# Shaping a minibinder for a Hymenobacter DUF559 protein

The target is a DUF559 domain-containing protein from Hymenobacter, and the sequence used here may be a single domain of it. Its binding site spans a strand with several hydrophobic residues, the C-terminal helix and the turns nearby.

Target sequence: MFTANKNQYSKLDLKGRARRMRHEPTAAEDKLWQQLRGGQLGVKFRRQHSIDRYIVDFVCLSHKLIVELDGAGHAEPDQADYDRGRSALLEELGYCILRFSNEQALNQMDAVLAAIKTNL

Starting minibinder, 69 residues: EPLSPEERAEVRQLRRSAAERYQEYIMAGELFSPAQQEFFSTFNQLRKAFFAGDARRTREYARRLRALQ

Computed backbone of the complex, before any changes:
Amino acid sequence: MFTANKNQYSKLDLKGRARRMRHEPTAAEDKLWQQLRGGQLGVKFRRQHSIDRYIVDFVCLSHKLIVELDGAGHAEPDQADYDRGRSALLEELGYCILRFSNEQALNQMDAVLAAIKTNL
Amino acid sequence: EPLSPEERAEVRQLRRSAAERYQEYIMAGELFSPAQQEFFSTFNQLRKAFFAGDARRTREYARRLRALQ
């Protein structure tokens, strides 16, 4: 049994998000997680969960709701096509994706949580 | 009565355009105005009905969501 480096861009995305979540979650990510963890909204959320080839910040599997911070922009290529393809795949699998900025999570948490609860 | 293939495609297009619109609200920093609350609630009701296979409720919520756009 051995591990190969074939899924480089998937492993890179997983490693990047997993390391950030494990070692240095952003203040916004940590603040949101403190509200989601422990079934506080009445449902179970997971963080750093893999769906197909993508890692999502937070997901409620029972309601197929994905919540992500950083909104529309990614640090990688500035391509709307990449984001549309990722969203289309996840939506075809039945997921709803809510994206918030870090500033919204830090400054408008009540509104973020209300949006999340509306989608449960 | 399941949705026809044509109806399913129309609902998927409606859901995609609605998801883009809610993202525009988020980018504008306008979370939870009364109009956005009704839009988000209707969007979620449509999603739940659609993936539950409830064709009657899917048609109803799709109609309502179109009226809100």
């Amino acid at each position: 049994m051995f591990t190969a480096n074939k899924n480089q861009y998937s492993k890179l995305d997983l490693k990047g998000r997993a390391r950030r979540m494990r070692h240095e979650p952003t203040a916004a990510e940590d603040k949101l997680w403190q509200q989601l963890r422990g079934g506080q909204l009445g449902v179970k959320f997971r963080r750093q969960h893999s769906i197909d080839r993508y890692i999502v910040d937070f997901v409620c599997l029972s309601h197929k709701l994905i919540v992500e911070l950083d909104g529309a922009g990614h640090a990688e290529p500035d391509q709307a096509d990449y984001d549309r393809g990722r969203s289309a795949l996840l939506e075809e699998l039945g997921y709803c994706i809510l994206r918030f900025s870090n500033e919204q999570a830090l400054n408008q948490m009540d509104a973020v949580l209300a949006a999340i609860k509306t989608n449960l | 009565e399941p949705l026809s293939p044509e109806e399913r495609a129309e609902v998927r297009q409606l859901r995609r355009s609605a998801a883009e619109r809610y993202q525009e609200y988020i980018m504008a920093g306008e979370l939870f105005s009364p109009a956005q609350q009704e839009f988000f609630s209707t969007f979620n009701q449509l999603r739940k009905a659609f993936f539950a296979g409830d064709a009657r409720r899917t048609r109803e919520y799709a109609r309502r969501l179109r009226a809100l756009q």

Every structure and outcome here is computed, and none comes from a binding experiment. Each round ranks a variant against the parent, meaning the best design so far. All mutations are in the binder.

## Helix 1, the loop and nearby helix 2

Problem: Binder Arg15, in helix 1, only grazes target Glu91 and Tyr95. What does R15K do?

Solution: Predicted binding is greatly reduced, and the parent stays. The variant cannot be placed reliably on the target. Lysine keeps the charge, so arginine's reach or hydrogen-bonding head may matter, though such light contacts do not explain so large a loss.

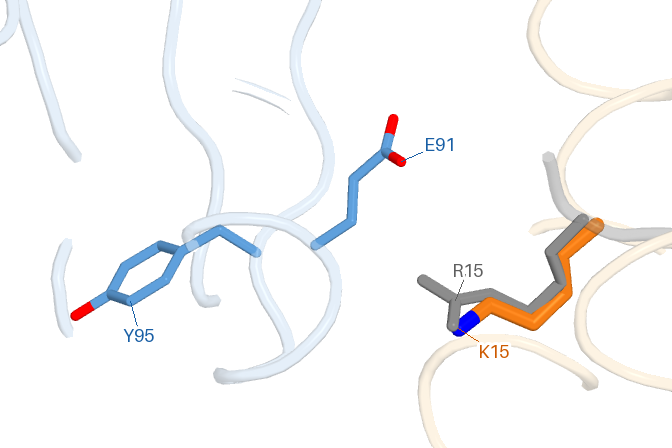
R15K beside target Glu91 and Tyr95, with the old side chain gray, the new one orange and target residues blue. Dashes in these pictures mark polar contacts in a single prediction; the description keeps to bonds found in a majority of the models.

Problem: Binder Phe32, in the loop, rests on target Ala111, Ala114 and Ala115, while binder Phe40, in helix 2, brushes target Thr118 and Asn119. How does F32W with F40L fare?

Solution: The pair comes out behind in the prediction and is dropped. No dependable binding arrangement emerges. Tryptophan may fit the alanine patch less well than phenylalanine, but neither mutation is tested alone.

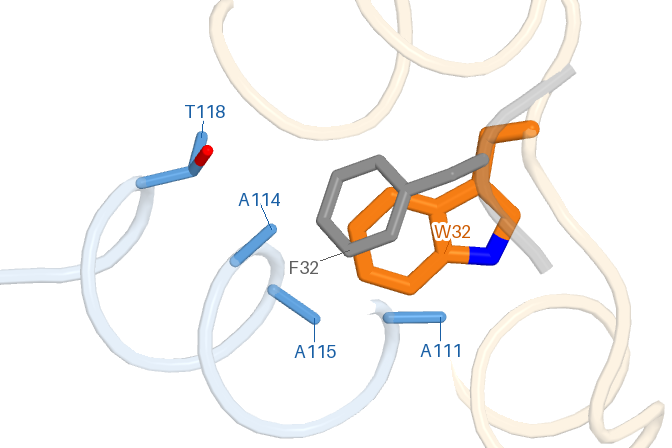
F32W overlaid on the parent's pose, with target Ala111, Ala114, Ala115 and Thr118.

Problem: Binder Met27, in helix 1, has no lasting contact with the target. What happens when M27I is paired with F32I, at the position covering the alanine patch?

Solution: The predicted effect is negative, so the parent is kept. The variant's placement is uncertain. Both losing pairs replace binder Phe32, which suggests that its flat ring suits the patch, although the accompanying mutations could contribute.

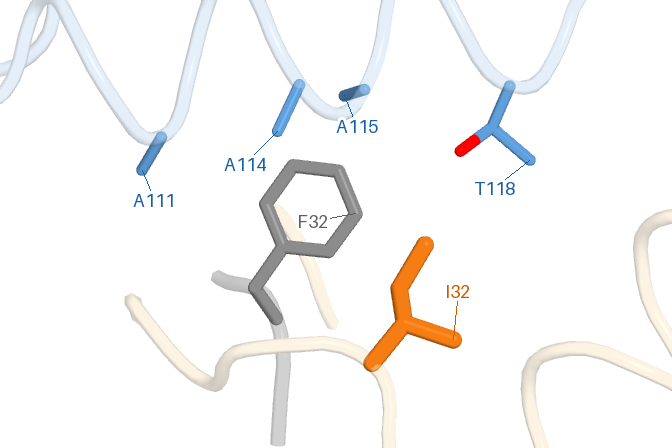
F32I with target Ala111, Ala114, Ala115 and Thr118.

Problem: In helix 1, binder Tyr22 lies against target Leu98, while binder Met27 has no regular partner. What follows from Y22V with M27N?

Solution: Predicted binding is greatly improved, and this variant becomes the parent. Binder Val22 only skims target Leu98, as binder Asn27 does target Arg99. Elsewhere, binder Phe40 settles onto target Thr118, and binder Leu31 leaves target Phe100. Less bulk on helix 1 may let the binder seat differently, but the credit belongs to the pair.

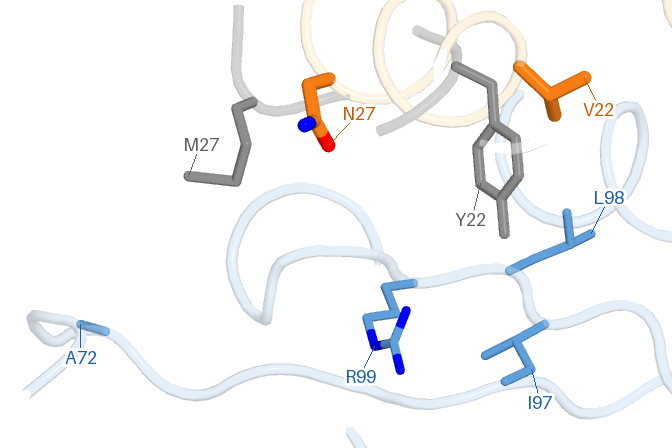
Y22V and M27N with target Ala72, Ile97, Leu98 and Arg99.

## The face of helix 2

Problem: Binder Asn44 sits against target Asn119 and hydrogen-bonds to the backbone of target Leu120. What is the effect of N44I?

Solution: The predicted effect is strongly negative, and the asparagine stays. Isoleucine still meets target Asn119, but its side chain cannot hydrogen-bond. Binder Arg47 and Lys48 also lose their bonds to target His63, and binder Phe51 leaves target Glu92. A polar side chain here probably helps position this stretch of helix.

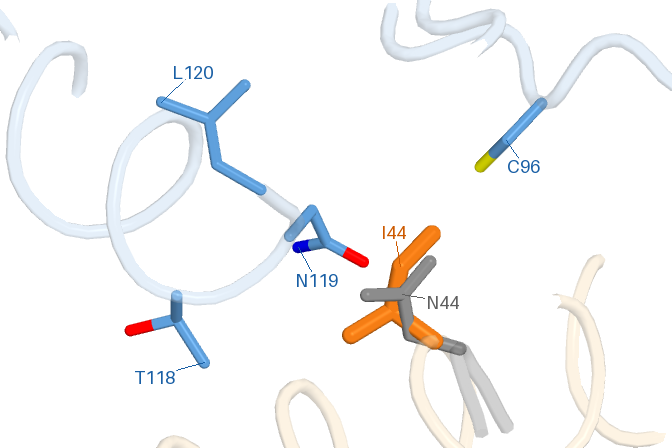
N44I with target Cys96, Thr118, Asn119 and Leu120.

Problem: Binder Arg47 lies on target Cys96 and hydrogen-bonds to the backbone of target His63, Lys64 and Gly94. How does R47Q compare?

Solution: It comes out far behind in the prediction and is set aside, with no trustworthy model of the complex. Arginine can donate hydrogen bonds to several backbone carbonyls at once, which the shorter, neutral glutamine probably cannot match.

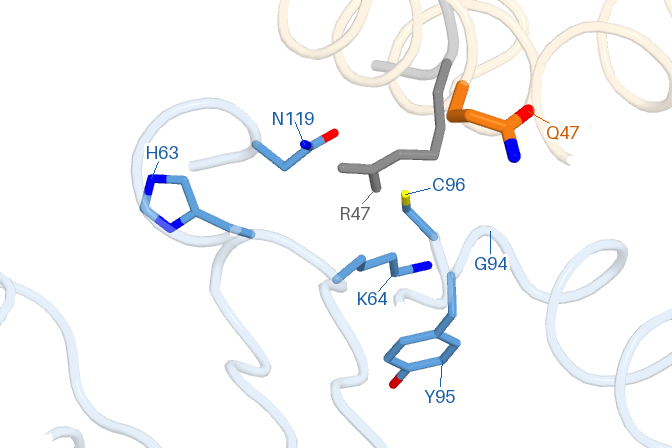
R47Q with target His63, Lys64, Gly94 and Cys96.

Problem: Binder Phe51 presses against target Glu92 and Gly94. What does F51R bring?

Solution: Predicted binding is sharply reduced, and the parent stands. The arginine lies against target Lys64 instead, forming no salt bridge with target Glu92. Glycine leaves the backbone exposed, and a flat ring likely covers that surface better than a flexible, charged chain.

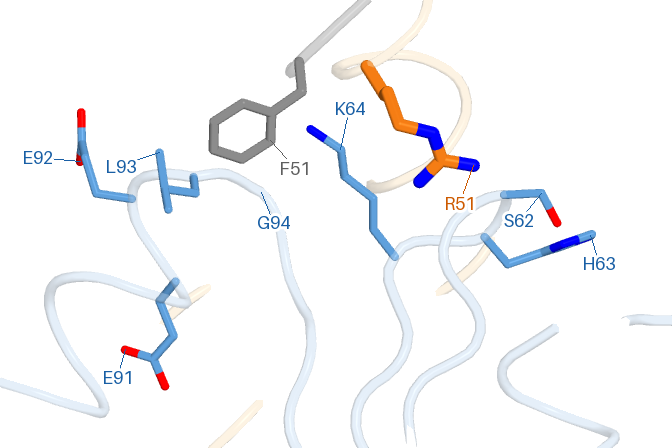
F51R with target Lys64, Glu92, Leu93 and Gly94.

## The target's strand

Problem: Binder Gln23, in helix 1, rests on target Arg99 and hydrogen-bonds to its backbone. Where does Q23F rank?

Solution: The variant falls far behind in the prediction and is not kept. Its position on the target is unresolved. Phenylalanine adds bulk and has no polar group, so it may crowd the strand while leaving the backbone without a partner.

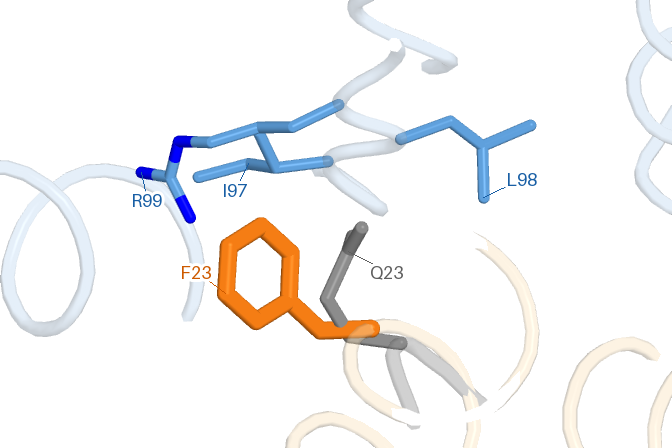
Q23F with target Ile97, Leu98 and Arg99.

## The target's C-terminal helix

Problem: Binder Phe40, in helix 2, leans on target Thr118. What does F40V change?

Solution: The predicted effect is positive, and F40V joins Y22V and M27N in the parent. The valine fits against target Thr118 and Asn119. Binder Phe32 and Gln37 now reach target Thr118 too, and binder Asn44 shifts its hydrogen bond from the backbone of target Leu120 to target Asn119. The compact side chain seems to let its neighbors draw closer to the target helix.

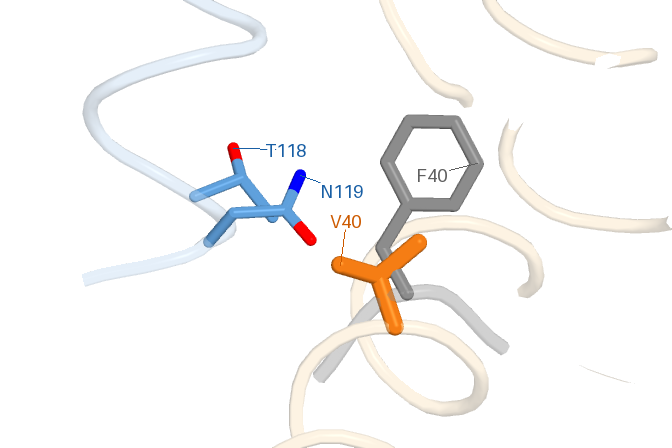
F40V with target Thr118 and Asn119.

Problem: Binder Asn44 now both touches and hydrogen-bonds to target Asn119. How does N44H fare?

Solution: Predicted binding is about unchanged, so the parent stays. Histidine keeps those interactions, adds a bond to the backbone of target Asn119 and touches target Cys96, while binder Lys48 loses its bond to target His63. Unlike isoleucine, histidine can hydrogen-bond, which plausibly lets it stand in for asparagine.

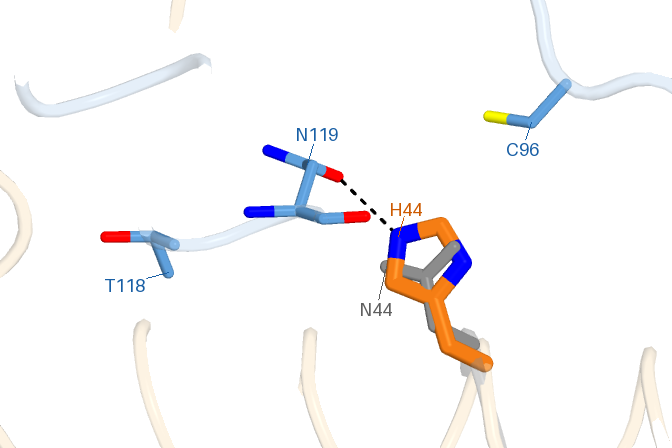
N44H with target Cys96, Thr118 and Asn119.

Problem: Binder Leu31, in the loop, contacts target Ala111, and binder Ser41, in helix 2, makes no consistent contact. What comes of L31E with S41I?

Solution: The pair is roughly level in the prediction and is not carried forward. The glutamate still meets target Ala111. The isoleucine grazes target Thr118, from which binder Gln37 withdraws. The loop contact apparently does not require leucine, though opposing effects could cancel.

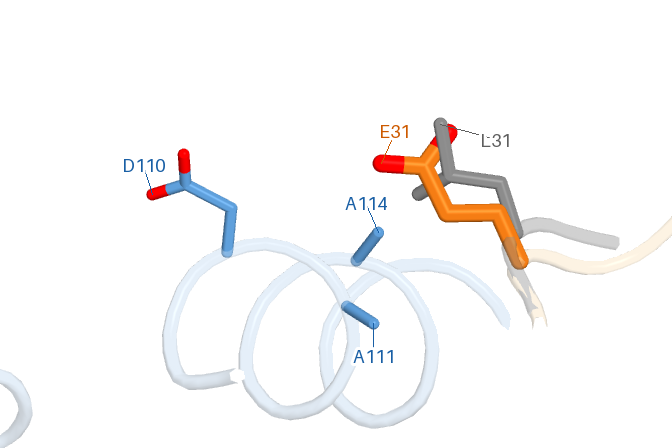
L31E with target Asp110, Ala111 and Ala114.

## The center and rim of the interface

Problem: Binder Ile26, in helix 1, nestles against target Leu98 and Phe100, and its backbone hydrogen-bonds to target Gln104. Binder Arg47 bonds to the target backbone at His63, Lys64 and Gly94. What do I26L and R47M do together?

Solution: Predicted binding is greatly reduced, and both are discarded. No convincing complex is modelled. Methionine cannot reproduce arginine's hydrogen bonds, a likely cause given R47Q, but leucine's different branching may also cost something.

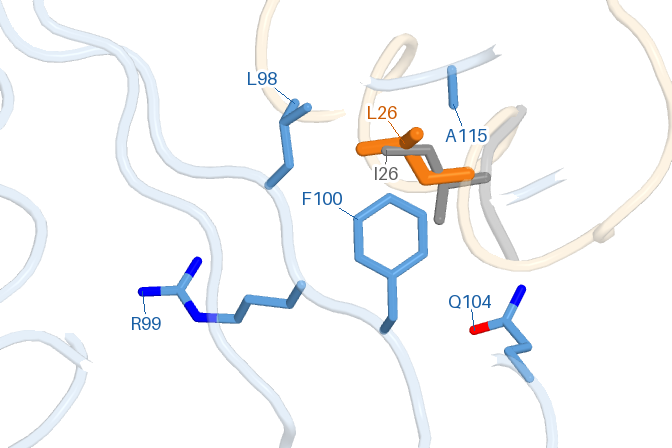
I26L overlaid on the parent's pose, with target Leu98, Phe100 and Gln104.

Problem: Binder Leu31 touches target Ala111, and binder Phe43, in helix 2, sits on target Cys96. How does L31I with F43Y compare?

Solution: The predicted effect is about neutral, and the parent is retained. Isoleucine preserves the contact with target Ala111, while tyrosine meets target Cys96 only lightly. Both mutations keep the general character of the side chain, which may be why the pair is tolerated.

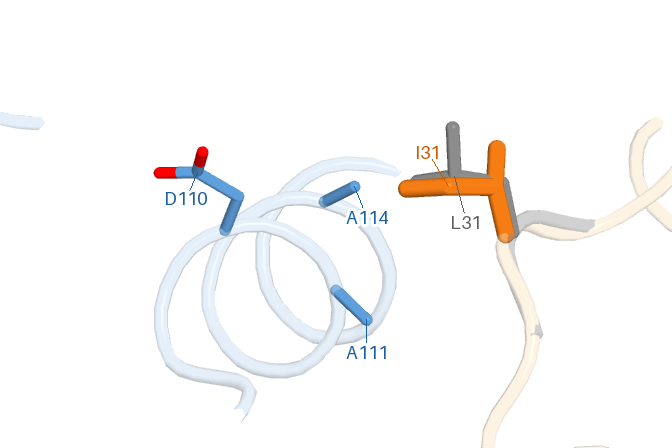
L31I with target Asp110, Ala111 and Ala114.

Problem: Binder Lys48, in helix 2, hydrogen-bonds to target His63. What happens with K48S?

Solution: Predicted binding is essentially unchanged, and the parent keeps its lysine. Serine makes no persistent contact with the target. The lost bond appears to be worth little, perhaps because a flexible lysine is served nearly as well by water.

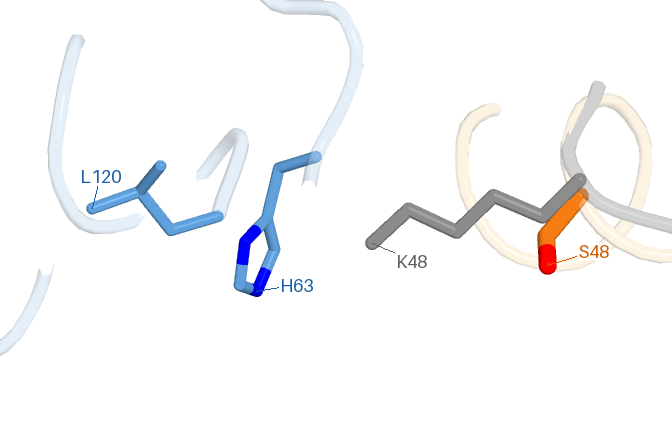
K48S with target His63 and Leu120.

Problem: Binder Gln23 bonds to the backbone of target Arg99, and binder Arg47 to that of target His63, Lys64 and Gly94. Where does Q23V with R47W rank?

Solution: It comes out far behind in the prediction and is rejected. The binder finds no well-defined position. Valine has no polar group and tryptophan lacks arginine's array of donors, so lost backbone bonds are a plausible cause, though this round cannot divide the blame.

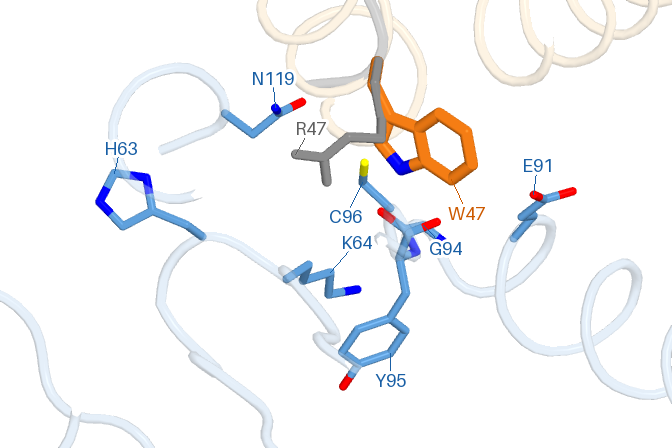
R47W overlaid on the parent's pose, with target His63, Lys64, Gly94 and Cys96.

Problem: Binder Asn44 hydrogen-bonds to target Asn119, and binder Lys48 to target His63. What results from N44F with K48L?

Solution: The predicted effect is strongly negative, leaving the parent in place. Phenylalanine touches target His63 and Asn119 without hydrogen bonding, and leucine finds no regular partner. Binder Gln37 parts from target Thr118, and binder Val40 from target Asn119. Since K48S is tolerated and N44I is not, N44F is the likelier cause.

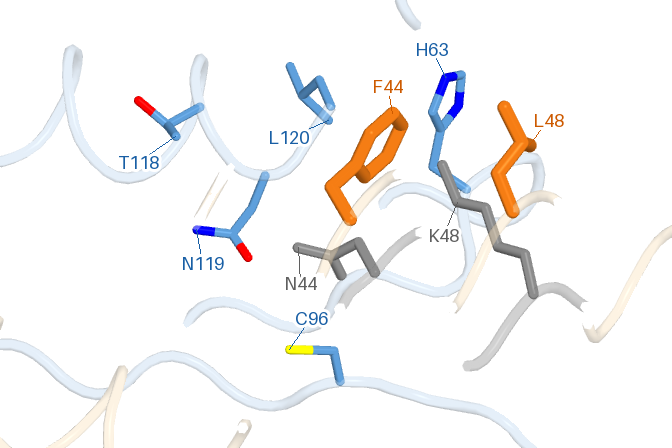
N44F and K48L with target His63, Cys96, Thr118, Asn119 and Leu120.

Problem: Binder Gln23 lies along target Arg99 and bonds to its backbone, while binder Leu31 touches target Ala111. How does Q23Y with L31R fare?

Solution: Predicted binding is reduced, and the parent remains. Arginine still meets target Ala111, but tyrosine holds no stable contact. Binder Arg15 loses a bond to the backbone of target Glu91, and binder Phe43 leaves target Cys96. In light of Q23F, losing the glutamine is the more probable cause, though this pair does not isolate it.

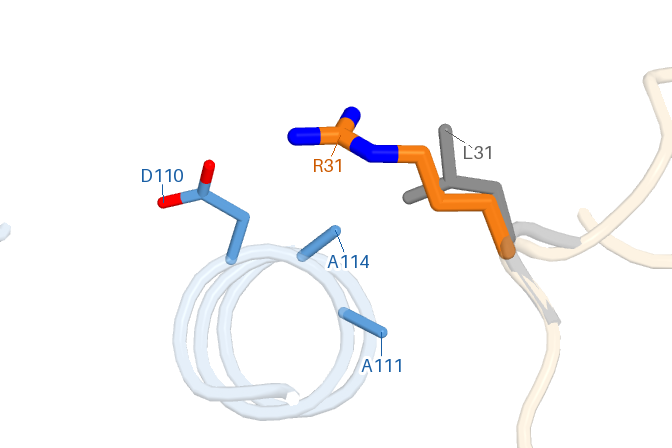
L31R with target Asp110, Ala111 and Ala114.

## The whole interface

The best design of the series carries Y22V, M27N and F40V. It comes out far ahead of the start in the prediction, and its interface is modelled with confidence.

Final sequence: EPLSPEERAEVRQLRRSAAERVQEYINAGELFSPAQQEFVSTFNQLRKAFFAGDARRTREYARRLRALQ

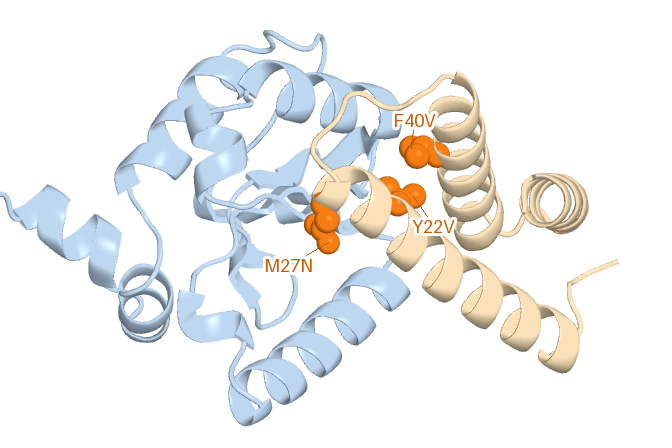
The final complex, with the target pale blue, the binder pale orange and the side chains changed by Y22V, M27N and F40V as orange spheres.

The predictions favor polar side chains that reach the target's backbone: binder Arg47 for target His63, Lys64 and Gly94, and binder Gln23 for target Arg99. They also prefer arginine to lysine at binder position 15, which bonds to the backbone of target Glu91, beside a salt bridge from binder Arg12 to target Glu92. Binder position 44 does best with a hydrogen-bonding partner for target Asn119, either asparagine or histidine.

Around these bonds, the favored design places hydrophobic side chains. Binder Phe51 covers target Glu92, Leu93 and Gly94. Binder Phe32 rests on target Ala115 and Thr118, and binder Ile26 on target Leu98 and Phe100, though the case for keeping those two comes only from paired mutations. A compact valine is preferred to phenylalanine at binder position 40, and the binder's Val22 and Asn27 are favored as a pair. Binder positions 31, 41, 43 and 48 appear more forgiving.

The predictions argue against aromatic rings at binder position 23, nonpolar side chains at 44, replacing the arginine at 47, and trading the ring at 51 for arginine.